Designing a minibinder against a Corynebacterium DUF294 domain-containing protein

The target is a DUF294 domain-containing protein from Corynebacterium, or possibly one domain of it.

Target sequence: MVVNIRENLMIPTVKIARWAAHKAGSLAPTTAQRLVDARGVLTNDEVDALTQVWTSALSLQSKRWMDHIHDQETTAWELPALQRATFGASARLLSEVLRSVEAREIDTK

Starting binder sequence: MSLSLEEILEEALKRYEGMPGEEILMDIQEIFILKMKEYLEKLDEIAPEVFAGVDPENFEENKDEIVKNAAIEIMKKMLEVVKENN

Predicted starting complex, target first:
């Protein structure tokens, strides 16, 4: 299974944070602050999940950079066990938030 | 009128003087994801080279300072790339 830290974790988190901050009327300049400002548009659990996804994705990326790895893409089983578990947990959290937000947006239309 | 790519990076570097290293590295990623997607491949070439120079033993003892210095160096190198493309 091929995974991509930037495409699977970072980009969706940035996009959700921008959407939620816009809806909350926030002009915050960073993803972390946008998530804080988005409480109310996103539940507290969703904000905490996305914050963890963002932080974990950066940690994964930084560890790979220290190993002189250029690619954001890798086969999942080539990741060390802890990194693979972190990626999987982050991807699941992100998917759960996306599903929850989409369900709410359908109901409010 | 929007800022040029060079101006965006120069303004970012000014902001970094007062920021923790993790926040700087996050801001770099966000800038390139949102505003400079065409430079993401170059970022992925430069960032590992900067981080590969980090001593693993020193990293565990001085993580924030080392990440901050690496992130600023990455952004300075990216600024030079943007200047060369203009």
């Amino acid at each position: 299974m091929v995974v991509n830290i930037r495409e699977n974790l970072m980009i969706p988190t940035v996009k959700i944070a921008r959407w939620a901050a816009h809806k909350a009327g926030s002009l915050a300049p960073t993803t972390a602050q946008r998530l804080v400002d988005a409480r109310g548009v996103l539940t507290n659990d969703e904000v905490d999940a996305l914050t963890q996804v963002w932080t974990s994705a950066l940690s994964l990326q930084s560890k790979r950079w220290m190993d002189h790895i250029h690619d954001q893409e890798t086969t999942a089983w080539e990741l060390p066990a802890l990194q693979r578990a972190t990626f999987g947990a982050s991807a699941r959290l992100l998917s759960e938030v996306l599903r929850s937000v989409e369900a709410r947006e359908i109901d409010t239309k | 009128m929007s800022l040029s790519l060079e101006e965006i990076l120069e303004e970012a570097l000014k902001r970094y003087e007062g920021m923790p290293g993790e926040e700087i590295l996050m801001d770099i990623q966000e800038i390139f994801i949102l505003k400079m997607k065409e430079y993401l491949e170059k970022l992925d070439e430069i960032a590992p080279e900067v981080f590969a120079g980090v001593d693993p033993e020193n990293f565990e003892e001085n993580k924030d300072e080392i990440v901050k210095n690496a992130a600023i160096e990455i952004m300075k190198k990216m600024l030079e790339v943007v200047k060369e493309n203009n």

All structures and binding outcomes described here come from computation, and none has been measured.

What happens with L34N in the binder's second helix, where the leucine rests against target V14 and R18?

Prediction: This mutant scores far below the starting design, which remains the baseline (the best design so far). No reliable binding pose emerges, suggesting that nothing in this sequence makes up for the lost nonpolar packing.

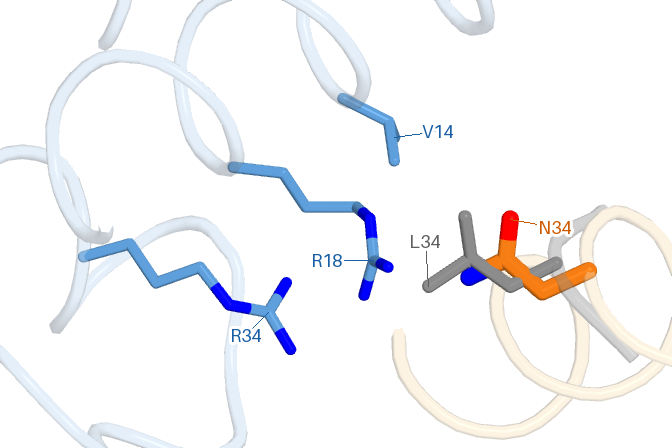
L34N overlaid on the baseline pose, with the old side chain gray, the new one orange, and target V14, R18 and R34 blue. Dashes in these pictures mark polar contacts in a single prediction; the text counts only contacts that most of the models share.

How does the binder fare with E22D, D44P, E45N and A52L? Its D44 forms a salt bridge with target R6, A52 lies against target H68, and E22 and E45 graze target L58 and H70, respectively.

Prediction: The set is predicted to destabilize the complex severely, leaving its geometry uncertain. Proline removes the charge that pairs with R6 and may distort the third helix, though its effect is not isolated.

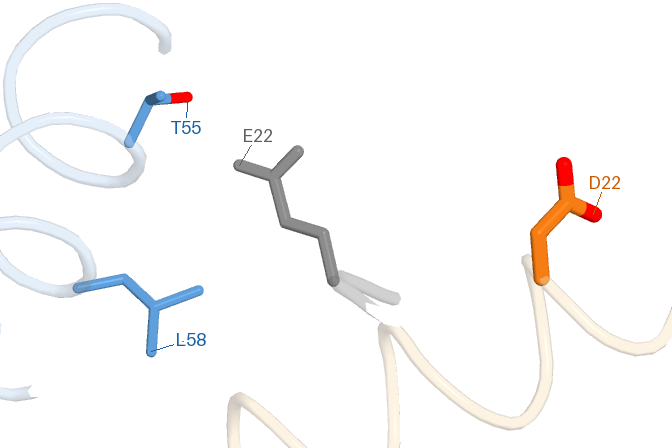
E22D overlaid on the baseline pose, near target T55 and L58.

What about M26Y, Q29A, E45H and P48Q? Binder M26 touches target W54 and L58, while Q29 hydrogen-bonds to target R6 and Q61 and touches M10. Binder P48 nestles against target W65, H68, I69 and H70, and E45 skims that last histidine.

Prediction: Predicted affinity is much lower, and the binder cannot be placed reliably. Losing the glutamine's hydrogen bonds or the proline's compact fit could each contribute.

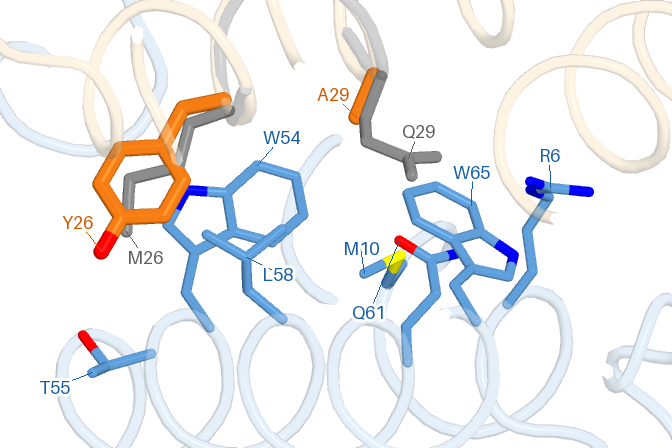
M26Y and Q29A overlaid on the baseline pose, with target residues including R6, W54, L58 and Q61.

What does I33R do, at a second-helix position that packs against target R6 and I11?

Prediction: The replacement is predicted to be strongly deleterious, with no dependable pose. Arginine probably fits poorly because it brings a long, positive side chain to a largely nonpolar patch beside the target's own positive R6.

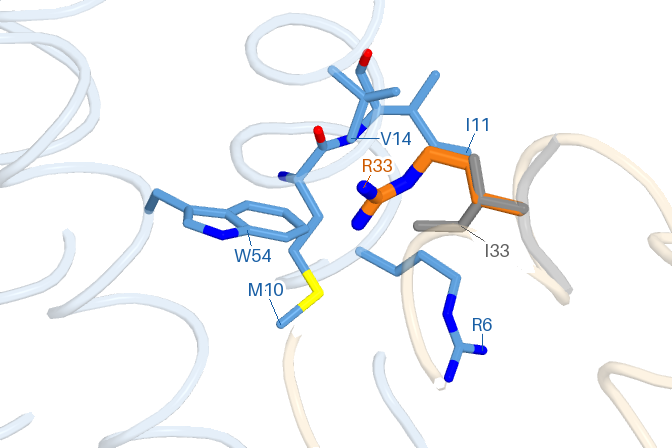
I33R overlaid on the baseline pose, among target R6, M10, I11, V14 and W54.

What follows from M36G, in a binder loop where the methionine has no lasting contact with the target?

Prediction: This mutant scores above the baseline and replaces it. G36 makes no steady contact either, but binder M26 now reaches target S59, and binder F51 and V54 reach target I69, while P48 loses target H70. A more flexible loop may let the helices settle differently.

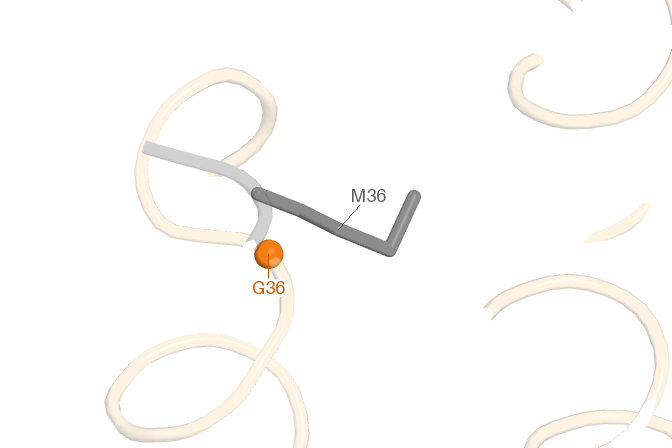
M36G, with no target residue near enough to draw.

How do M26K, K37P and E41D work together? Binder M26 lies against target L58 and S59, whereas K37 and E41, in the third helix, have no regular target partner.

Prediction: They are predicted to stabilize the complex, and all are carried forward. K26 still touches L58, plausibly through the nonpolar stem of lysine. Binder D44 gains target Q72 and P48 gains target I69 and H70, as binder F51, V54 and P56 leave I69. Proline may suit the start of the helix, but no single replacement can take the credit.

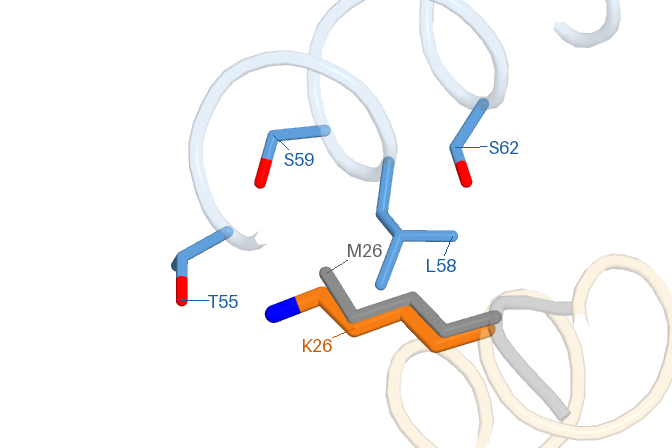
M26K beside target T55, L58, S59 and S62.

What is the effect of N58G, at a binder loop position with no persistent target contact?

Prediction: Predicted affinity is lower, so the baseline stands. G58 gains no partner, yet binder D44 loses target Q72 and P48 loses target I69 and H70. Binder F51 and V54 return to I69, and L25 meets target M66. The effect seems indirect, and these exchanges do not clearly explain it.

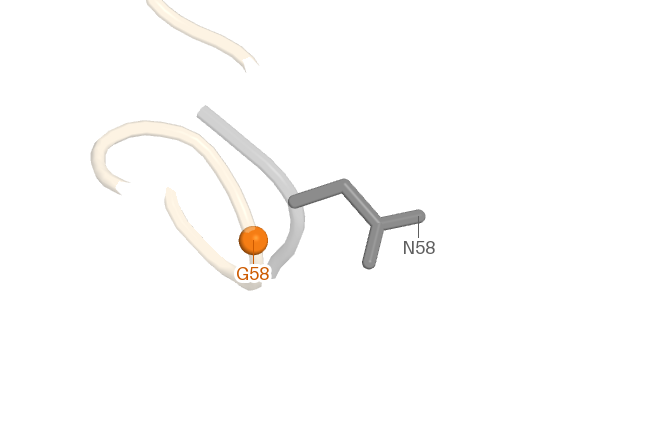
N58G, with no target residue within drawing range.

What if M1G, L34N, N58G and I66K are combined? Of these binder residues, only L34 consistently touches the target, at V14.

Prediction: The combination is predicted to be beneficial and becomes the baseline. N34 hydrogen-bonds to target R18 and R34. Binder E30 trades a hydrogen bond to the target T31 side chain for packing there, and gains bonds to target W54 and the A32 backbone. This polar network may explain the gain. L34N and N58G each score below their baselines when tried alone, so their effects appear to depend on the surrounding sequence.

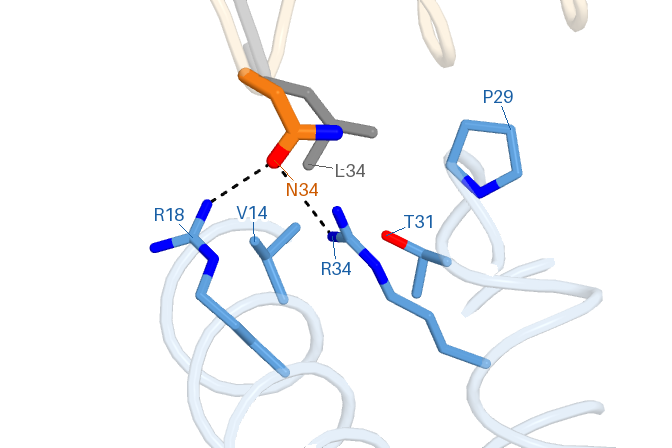
L34N with target V14, R18, P29, T31 and R34.

What comes of E30K in the second helix? The glutamate sits against target T30, T31 and W54, hydrogen-bonding to W54 and the backbone of T31 and A32.

Prediction: The charge reversal is predicted to destabilize the complex. K30 rests on target L58 instead, binder I33 loses target I11 and W54, and N34 loses its bond to target R34. Lysine cannot accept hydrogen bonds as glutamate does, which likely outweighs gains such as a salt bridge from binder D41 to target R6.

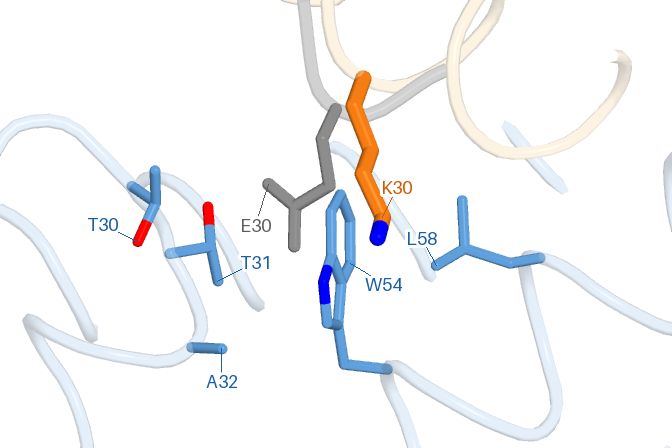
E30K with target T30, T31, A32, W54 and L58.

And D44H, where the binder's aspartate forms a salt bridge with target R6 and a hydrogen bond with target Q72?

Prediction: This mutant scores far below the baseline and has no trustworthy pose. Histidine is bulkier and mostly uncharged, so the pairing with R6 is probably what it fails to replace.

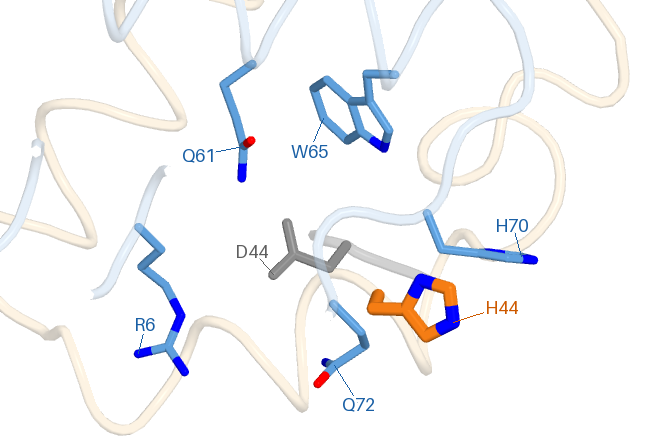
D44H with target R6, Q61, W65, H70 and Q72.

How does the third helix take L43K, E45K, P48Q and E49M? Binder L43 and P48 both contact target W65, and P48 also meets H68, I69 and H70. The two glutamates only brush target H70.

Prediction: Predicted affinity is far lower, with no convincing bound arrangement. Polar replacements at 43 and 48 plausibly spoil the nonpolar cover over W65, although neither is tested alone.

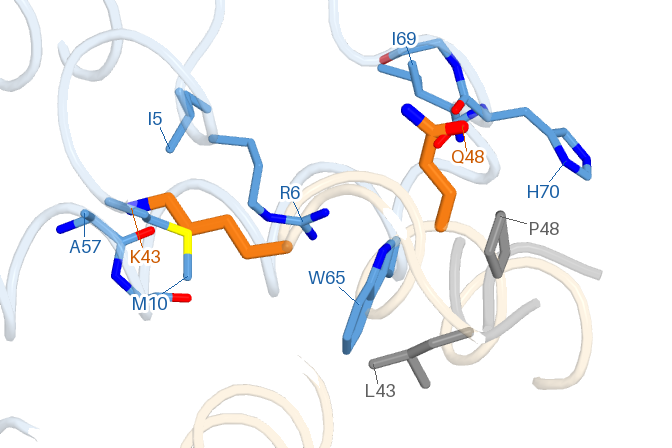
P48Q and L43K overlaid on the baseline pose, with target residues including R6, W65, I69 and H70.

What about A52E, where the binder's alanine leans on target H68?

Prediction: It is predicted to be about neutral and is not kept. E52 retains the H68 contact and adds a hydrogen bond to target H70, while binder V67 loses target M66. An exposed hydrogen bond may add little because water competes for it.

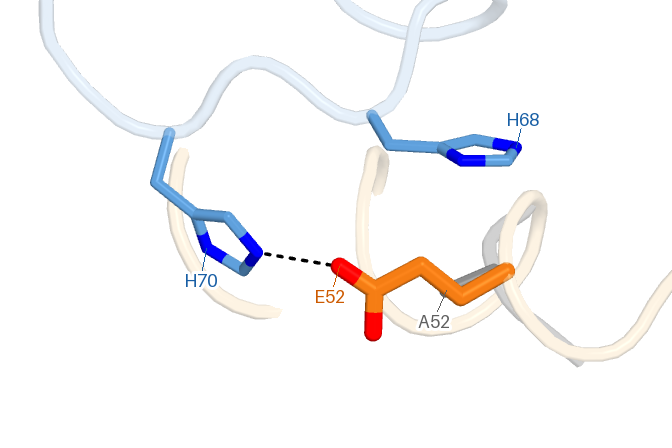
A52E beside target H68 and H70.

What results from P20S, I31D, I33A and E73K? Binder I33 fits against target I11, V14 and W54, and the others make no sustained target contact.

Prediction: Together they are predicted to be highly deleterious, and the pose is unresolved. Alanine would leave the nonpolar patch underfilled, and aspartate at 31 might disturb the binder's own fold.

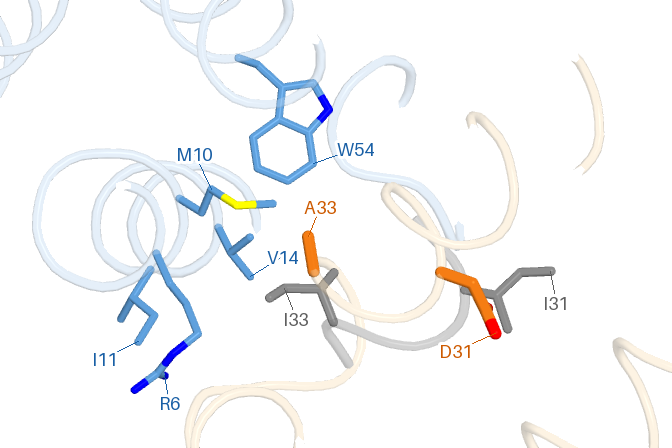
I33A and I31D with target R6, M10, I11, V14 and W54.

How do K26F, I33A, N34S and P48L compare with the baseline? Binder K26 touches target L58, I33 covers target I11, V14 and W54, N34 bonds to target R18 and R34, and P48 meets target W65 and H68 through H70.

Prediction: The mutant scores below the baseline. F26 contacts target L58 and S59, but A33 keeps only W54, S34 hardly reaches the arginines, and L48 lies on target R64 and W65, away from the loop. New salt bridges from binder D41 and D44 to target R6 and R64, respectively, apparently do not offset these losses.

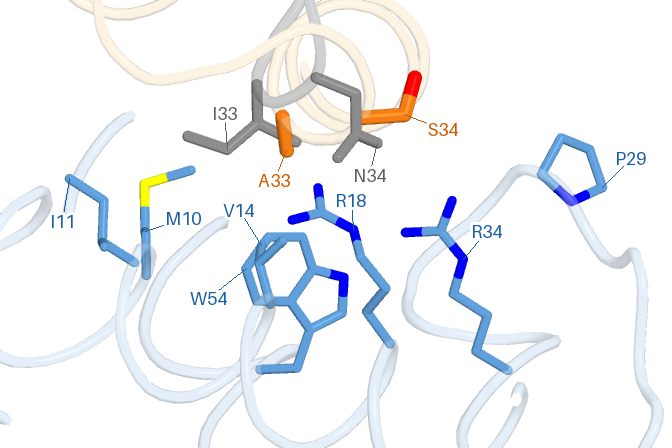
N34S and I33A with target residues including I11, V14, R18, R34 and W54.

What do E30D, L40Q and D44P do? Binder E30 bonds to target W54 and the T31 and A32 backbone, L40 lies along target R6, and D44 pairs with target R6 and Q72.

Prediction: They are predicted to destabilize the complex greatly, and no credible pose is found. The shorter aspartate may fall short of its partners, while the other replacements probably loosen the hold on R6.

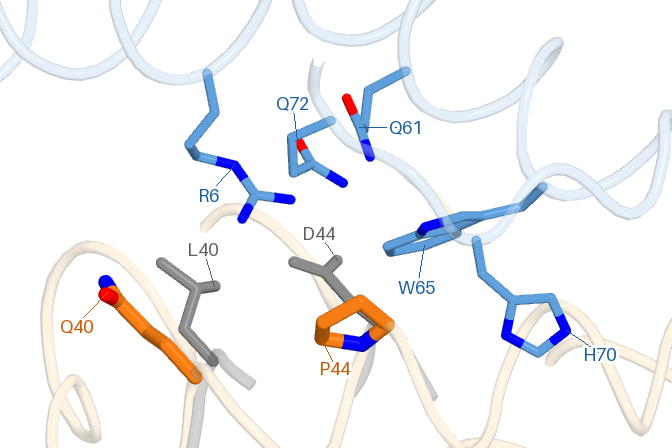
D44P and L40Q overlaid on the baseline pose, with target R6, Q61, W65, H70 and Q72.

What happens with F51K in the third helix? The phenylalanine presses against target W65 and M66, and its backbone hydrogen-bonds to target H68.

Prediction: Predicted affinity is much lower. K51 finds no steady partner and the binder shifts, costing Q29 and E30 their bonds to the target backbone at L58 and A32. New contacts, such as binder K63 on target H70, do not compensate, suggesting that the aromatic ring helps anchor the whole pose.

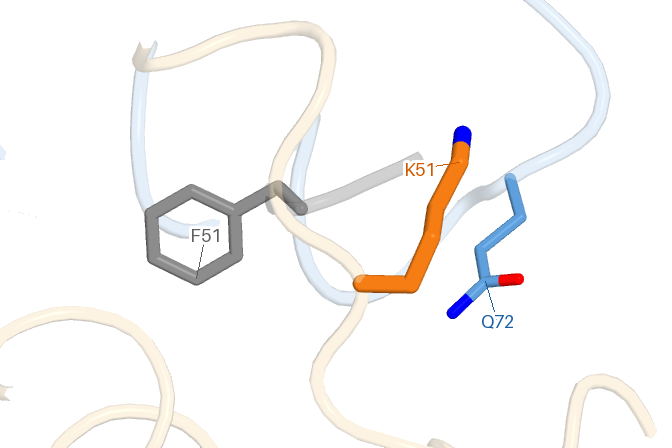
F51K near target Q72, with the baseline binder overlaid on the new pose.

The best design overall carries M1G, M26K, L34N, M36G, K37P, E41D, N58G and I66K. It scores far above the starting design, and its interface is modelled with confidence.

Final binder sequence: GSLSLEEILEEALKRYEGMPGEEILKDIQEIFINKGPEYLDKLDEIAPEVFAGVDPEGFEENKDEKVKNAAIEIMKKMLEVVKENN

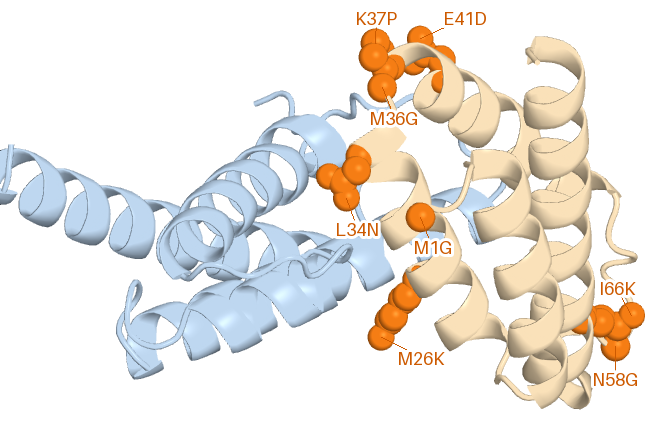
The final complex, with the target pale blue, the binder pale orange and side chains that differ from the start as orange spheres.

What does this target want from a binder? In the binder's second helix, the predictions favor glutamate at 30 to accept hydrogen bonds from target W54 and the T31 and A32 backbone, and a sizeable nonpolar residue at 33 for target I11, V14 and W54. Binder Q29 bonds to target S62 and the L58 backbone. Asparagine at 34 suits target R18 and R34, but is favored only alongside other replacements.

In the third helix, they favor aspartate at 44 opposite target R6, with binder L40 alongside, and phenylalanine at 51 against target W65 and M66. Binder L43, A47 and P48 complete the nonpolar cover over W65, though their individual roles are not isolated. Positions 26 and 52 appear more tolerant, and a loop replacement such as M36G can help without steady target contact. The predictions argue against positive charge at 30, 33 or 51, losing the acid at 44, and combinations that shrink I33 or replace P48.